# Side-chain preferences of a minibinder against a mite SGNH esterase

The target was an SGNH hydrolase-type esterase domain-containing protein from *Medioppia subpectinata*.

Target sequence: MFVGDSITQGWSLFGKIVWELHYDAGRHTYNYGISGDTTSNVIYRIRDKEFDGLQANVTVLMIGTNNIWHNNNTAEDVKHGIVEIITELLTKMPATKILLLGNLPAPWPDQCKELNALLAKLANNKNIFFLDMWSAFVNKTGKQIANLFLPDGVHPNESRYEVWQKTMDPVLRKLYPLINN

Starting binder, 70 residues: QRVEAADLFQRMQEQFRNSPQYPKYLDFMLDFLKFRGDEDPRTFDLEDFQRVFQRYFSPEEYERFLRELQ

The predicted pose of the binder on its target:
């Protein structure tokens, strides 16, 4: 299952073609992205039983952009919120493996890099994995590749979901073998 | 000794959620969940739990915690 904000929700919108080719419901893959969500909103959804009764083999989690963008949260604040999400998810779905994705390049790259460095430390490569996709979304000077994003510099366009799928696929296939069938 | 996990962990989170120690509890719980890794998620070893818990909390805090969960 995929959990996150509008960037994750975009798999059902701008990423729909890529999703239907690689991740559709016939492969037991589901999108729980909600526009505008922060870490606190995801925690609320977990506590409001949105995921109760689910037994996801892998949970793909990318969250924190709205915390930084709209709430002026520090990287440490966002990391604490993500730790709370992971703890709640592993408590309710103890068999799930967390694939934690680093946040993507945005107009505030230093805050996102700082956060991603903190998130990398959460992985144990047993039930919590971290994937940094940053290098796939920046040019040679380390700046965001503008044609992978909408004009706001935050939301991905259609091409970006293809880049996301190609970058994540080697890791996701190891964690969720049924996606290869 | 193996102990049933799901109900206990949920009660722990509910108890700590409104505590000033909640950030420390989350660090402990994440470390314990990482320590277990891909073991059978339905149960846990109580000695391993106590060992990780004592990295974050005193033995007195552990004893109080156990009493409050009964």
């Amino acid at each position: 299952m995929f959990v996150g904000d509008s960037i994750t929700q975009g798999w059902s919108l701008f990423g729909k073609i890529v999703w239907e080719l690689h991740y559709d419901a016939g492969r037991h893959t589901y999108n729980y992205g909600i526009s505008g969500d922060t870490t606190s909103n995801v925690i609320y959804r977990i506590r409001d039983k949105e995921f109760d009764g689910l037994q996801a083999n892998v949970t793909v989690l990318m969250i924190g952009t709205n915390n930084i963008w709209h709430n002026n949260n520090t990287a440490e604040d966002v990391k604490h919120g993500i730790v709370e999400i992971i703890t709640e998810l592993l408590t309710k779905m103890p068999a799930t493996k967390i694939l934690l994705l680093g946040n993507l390049p945005a107009p505030w790259p230093d805050q996102c890099k700082e956060l991603n460095a903190l998130l990398a430390k959460l992985a144990n490569n047993k039930n919590i994995f971290f994937l940094d996709m940053w290098s796939a979304f920046v040019n040679k000077t380390g700046k965001q590749i503008a044609n992978l994003f909408l004009p706001d510099g935050v939301h991905p366009n259609e091409s970006r979901y293809e880049v996301w799928q190609k970058t994540m696929d080697p890791v996701l296939r190891k964690l969720y073998p049924l996606i290869n069938n | 000794q193996r102990v049933e996990a799901a109900d206990l962990f949920q009660r722990m989170q509910e108890q700590f959620r409104n505590s000033p120690q909640y950030p420390k509890y989350l660090d402990f719980m994440l470390d314990f969940l990482k320590f277990r890794g891909d073991e059978d998620p339905r149960t846990f070893d109580l000695e391993d739990f106590q060992r990780v818990f004592q990295r974050y909390f005193s033995p007195e805090e552990y004893e109080r915690f156990l009493r409050e969960l009964q």

The site centred on the target's helical stretch from E76 to K92, bordered by R47, P94, A95 and the segment from K121 to I128. The starting binder laid its second helix across it, with its first helix and loops alongside. All structures and all gains or losses in binding were computed, and none was checked by experiment.

Substitutions always refer to the binder. Each candidate was compared with the template, the best design up to that point.

## The two contacting helices

Q10P+Y22H+K34I+D38Q was predicted to be harmful, and no reliable pose emerged. In the template, Y22 had hydrogen-bonded to target R47 and E84, and K34 to the target backbone at K121 and L122. Isoleucine lacks lysine's amine, and proline may have disturbed the first helix, but these effects could not be separated.

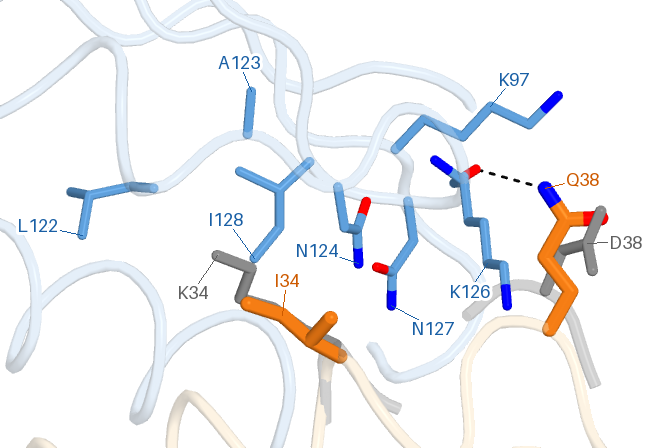
K34I and D38Q near target L122, N124, K126 and I128, with old side chains gray, new ones orange and target residues blue. The close-ups each come from a single predicted structure, whose polar contacts are dashed; some don't hold up in repeat predictions, and the text doesn't count them.

A6R+F9L+M12F+Q13L ranked higher and became the template. Q13 had rested against target E88, whereas L13 packed on T87 and T91, whose methyl groups plausibly suit a leucine. R6 and L9 only grazed the target, and F12 made no lasting contact. No single substitution could be credited.

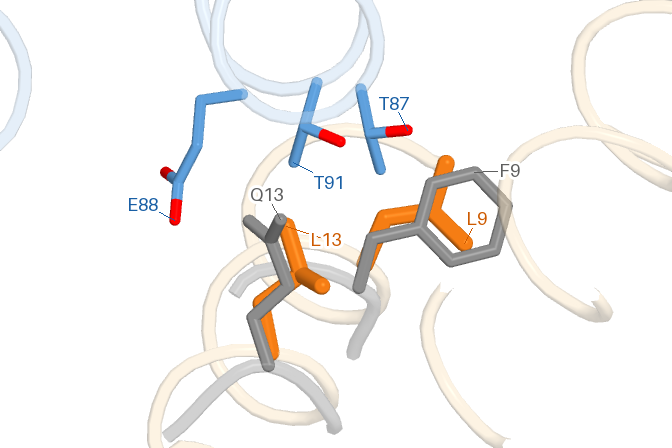
Q13L and F9L beside target T87, E88 and T91.

K34V, in the second helix, was expected to hurt badly. The lysine had hydrogen-bonded to the backbone of target L122 and packed on N124 and I128; with valine, the model could not place the binder confidently. A short, branched side chain probably lacked both the reach and the hydrogen-bond donor for this edge.

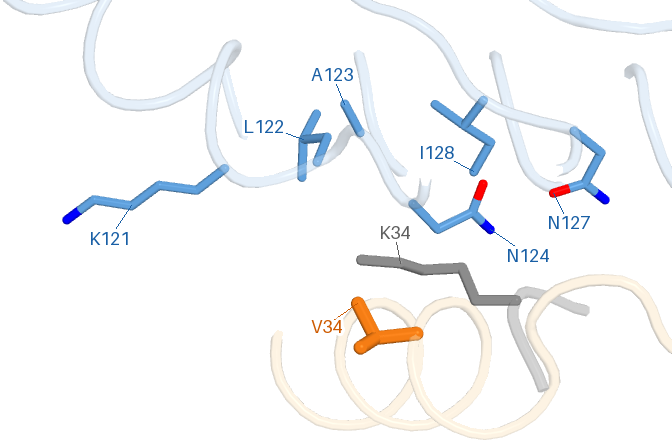
K34V near target K121, L122, N124 and I128.

With L30A, the binder was far more likely to bind, by the model, and this substitution was carried forward. Alanine still packed on target V83, as leucine had. Elsewhere, L9 gained packing on target T87 and L90, and R6 a hydrogen bond to the T91 backbone. Y22 lost its bond to target R47, and L26 and L33 left T87. The smaller side chain seemed to let the helices settle differently on the site.

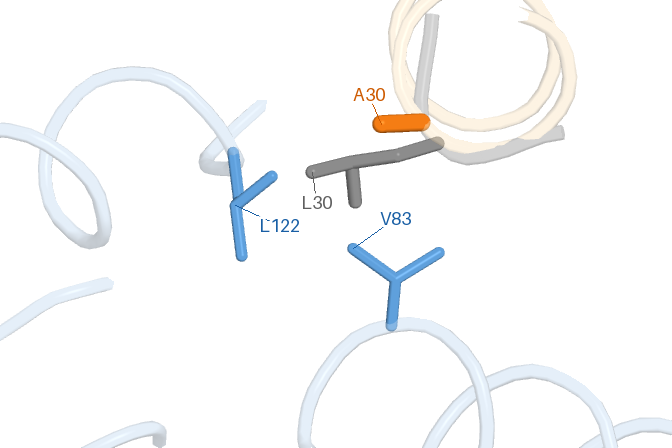
L30A near target V83 and L122, with the old binder laid onto the new pose.

## The interface and its supporting fold

Y62F ranked far lower. Neither residue at this fourth-helix position held a contact with the target, yet L9 lost its packing on target T87 and L90, and R6 its bond to T91. The tyrosine hydroxyl may have supported the binder's own fold.

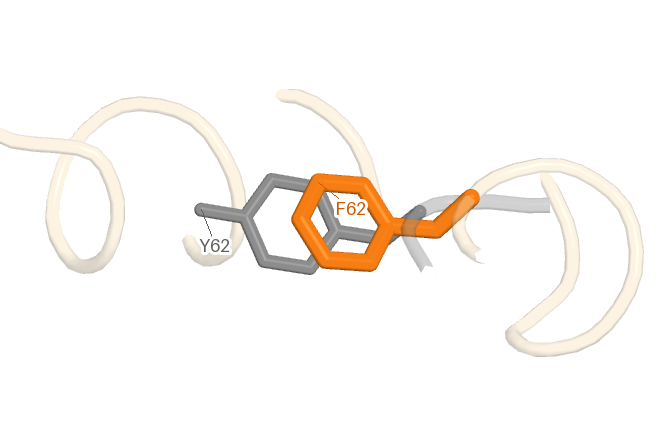
Y62F, with no target residue close enough to be drawn.

For L26A, the prediction was strongly harmful. L26, in the second helix, had packed on target H80, V83 and E84, and the alanine candidate had no dependable pose. Unlike position 30, this position apparently needed bulk to cover the target helix.

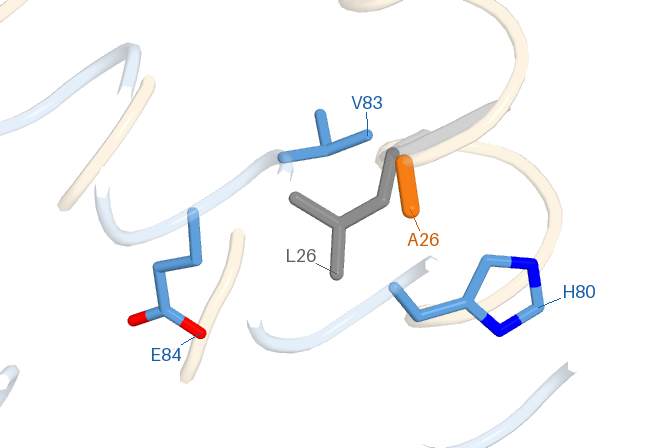
L26A facing target H80, V83 and E84.

E4P+F35E was predicted to be helpful, and the pair entered the template. Position 4, near the N-terminus, and position 35, in the second helix, made no persistent target contact before or after. R6 even lost its hydrogen bond to target T91, so the contacts did not explain the gain.

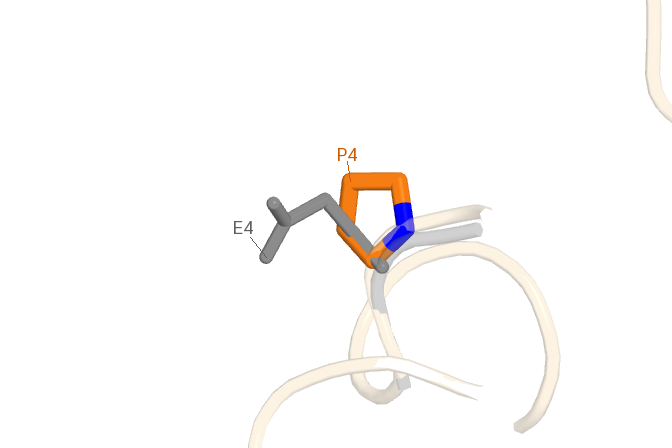
E4P, with no target residue near enough to show.

## The polar flanks and the threonine patch

Q10G+R17W+D27T+P41L ranked far lower and gave no trustworthy pose. Q10 had packed on target T91, R17 on R47 and P41 on A95, while D27 had formed a salt bridge with target K79 and a hydrogen bond with H80. Losing that charge pair, or loosening the first helix with glycine, could have contributed.

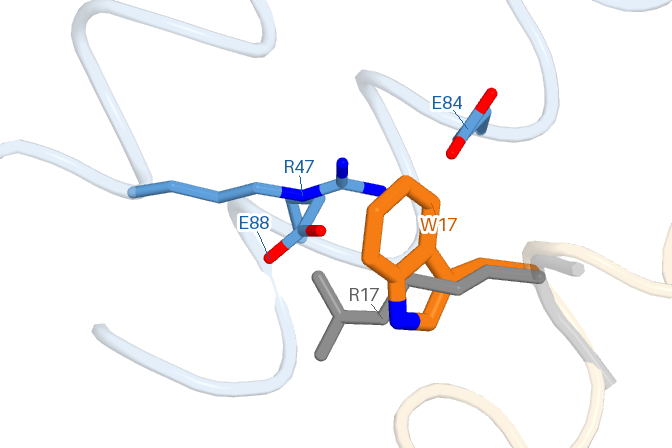
R17W near target R47, E84 and E88, with the variant laid onto the earlier design's pose.

L13K+D27E+L33N+R36V left the binder much less likely to bind, by the model, and its placement became uncertain. L13 had packed on target T87 and E88, and L33 on L90. Replacing both leucines with polar residues probably weakened the nonpolar contact, although the lengthened acid at 27 and the change at loop position 36 could also have mattered.

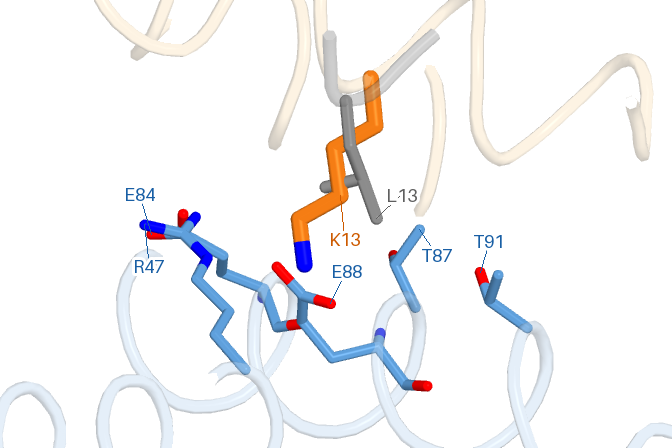
L13K near target T87, E88 and T91, with the variant overlaid on the earlier design's pose.

Y22K, in the second helix, was expected to hurt. Tyrosine had both hydrogen-bonded to target E84 and packed against it. Lysine formed a salt bridge instead, and L9 lost its packing on target T87. An exposed charge pair appeared to be a poor exchange for the ring's broad surface.

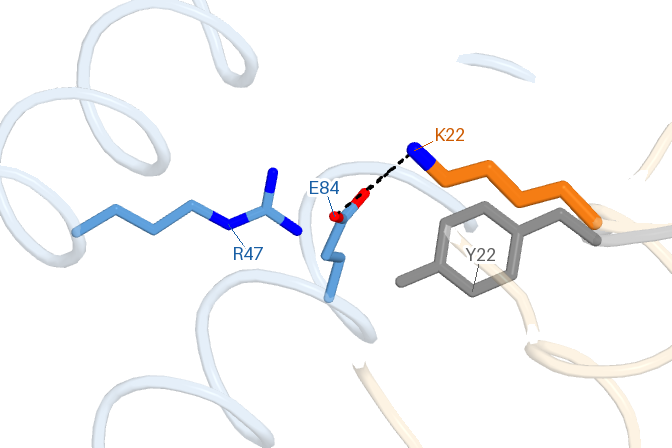
Y22K beside target R47 and E84.

A5L+Y22K+K34V+R36Y also ranked lower. K22 again paired with target E84, and V34 packed on L122 where lysine had bonded to the K121 backbone. The main-chain hydrogen bond between position 36 and target K126 disappeared, as did L33 packing on target L90, and L5 made no stable contact. New packing by F16 on target E84 and E39 on K126 evidently did not compensate.

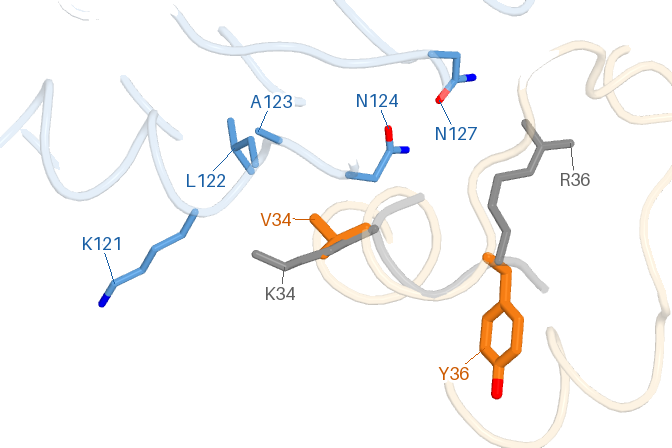
K34V and R36Y near target K121, L122, N124 and N127.

The first-helix substitution L13F was predicted to be harmful. Phenylalanine packed on target T87 and E88 just as leucine had, but R6 lost contact with T91, while R42 gained packing on P94. The larger ring may have nudged the helix out of position.

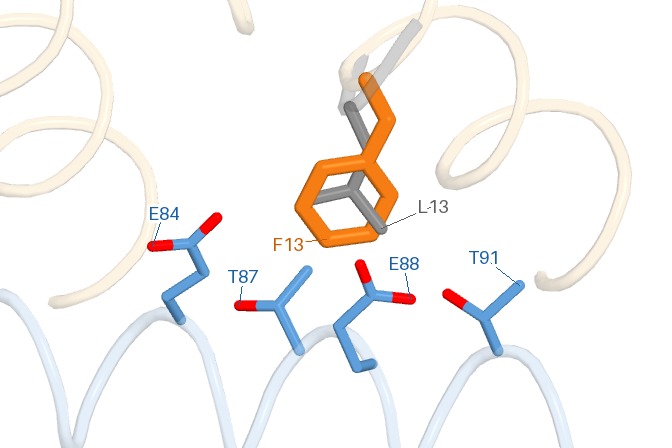
L13F beside target E84, T87, E88 and T91.

## The rim and the contacts around E84 and K79

R6Y was predicted to be harmless but no improvement, so arginine stayed. Both side chains packed on target T91 from the first helix, suggesting that this contact did not depend on a positive charge.

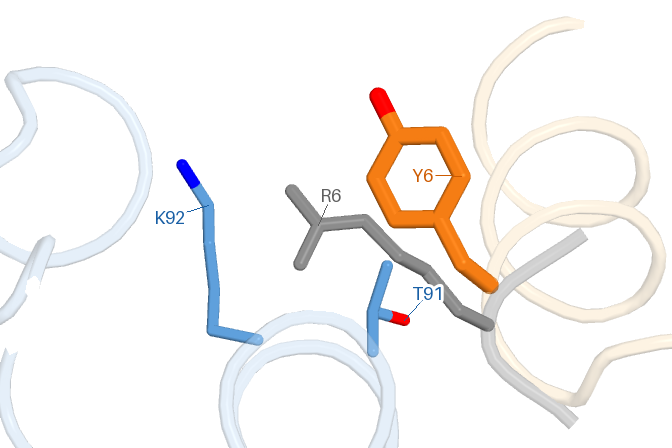
R6Y next to target T91 and K92.

G37D+R42I ranked about level with the template and was not adopted. Both loop positions remained peripheral: D37 only brushed target K126, as glycine had, and I42 lay lightly against P94. L33 gained packing on target I128 without evident benefit.

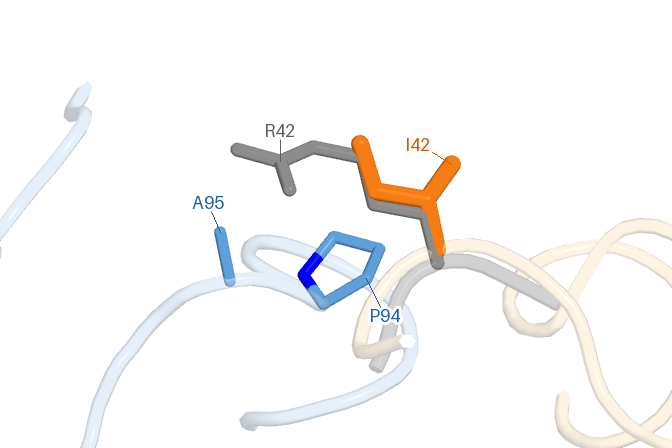
R42I near target P94 and A95.

A5E+L13M+Y22L+D38N was expected to hurt severely, and no convincing pose was found. A5 and D38 had been marginal contacts, so the likelier causes were the loss of the Y22 hydrogen bond to target E84 or a more flexible side chain at 13, against target T87 and E88. Neither was tested alone.

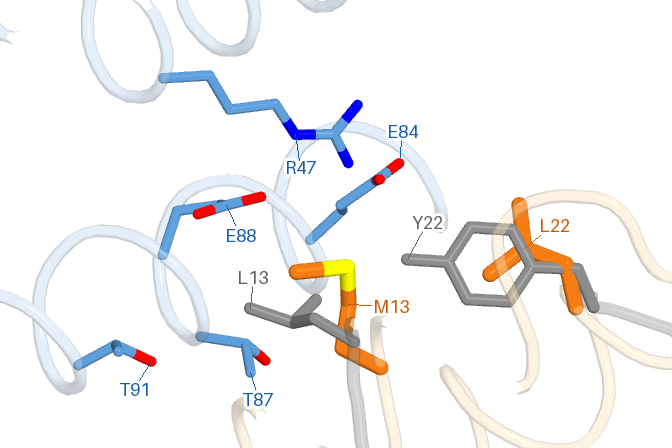
L13M and Y22L near target E84, T87 and E88, with the variant superposed on the earlier design's pose.

Y22H+D27A ranked far lower, again without a credible pose. Alanine could not reproduce the bonds from D27 to target K79 and H80, and the shorter histidine may not have reached target E84 as tyrosine did. Their shares in the loss were unresolved.

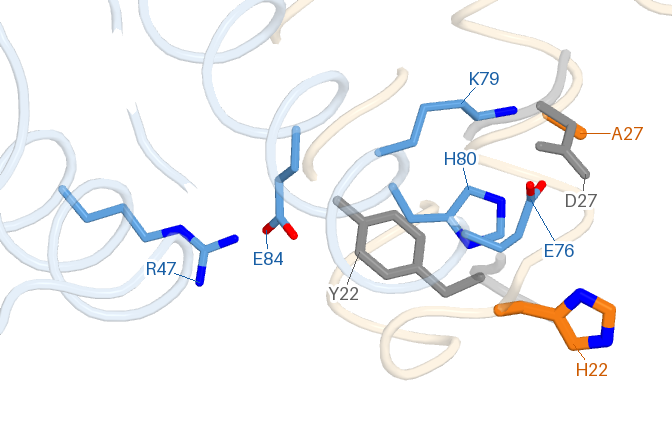
D27A and Y22H near target K79, H80 and E84.

## What the target wants from a binder

The best design carried E4P+A6R+F9L+M12F+Q13L+L30A+F35E. It ranked far above the starting binder and had a confidently predicted interface.

Final sequence: QRVPARDLLQRFLEQFRNSPQYPKYLDFMADFLKERGDEDPRTFDLEDFQRVFQRYFSPEEYERFLRELQ

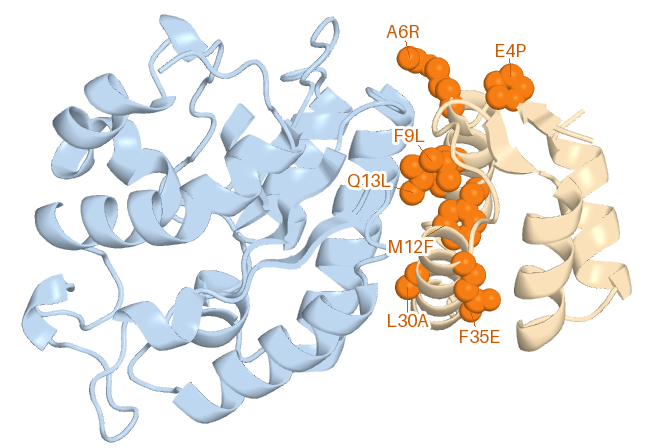
The whole final complex, with the target pale blue, the binder pale orange and side chains that differ from the start as orange spheres.

The predictions favored a nonpolar centre with carefully matched sizes. Binder L9, L13, M29 and L33 together covered target V83, T87, L90 and T91. Leucine was preferred to phenylalanine at 13 and to alanine at 26, which faced target H80, V83 and E84. At 30, opposite V83, alanine was strongly preferred to leucine.

Around this centre, the model favored tyrosine at 22 against target E84 and lysine at 34 reaching the backbone near target K121. Aspartate at 27, facing target K79 and H80, also seemed worth keeping, although it was only ever replaced alongside other residues. Positions 6, 37 and 42 tolerated the changes tried.

The predictions argued against trimming L26, enlarging L13, trading the Y22 ring for a charge, placing a short branched residue at 34, or removing the hydroxyl of Y62, even though that residue lay outside the interface.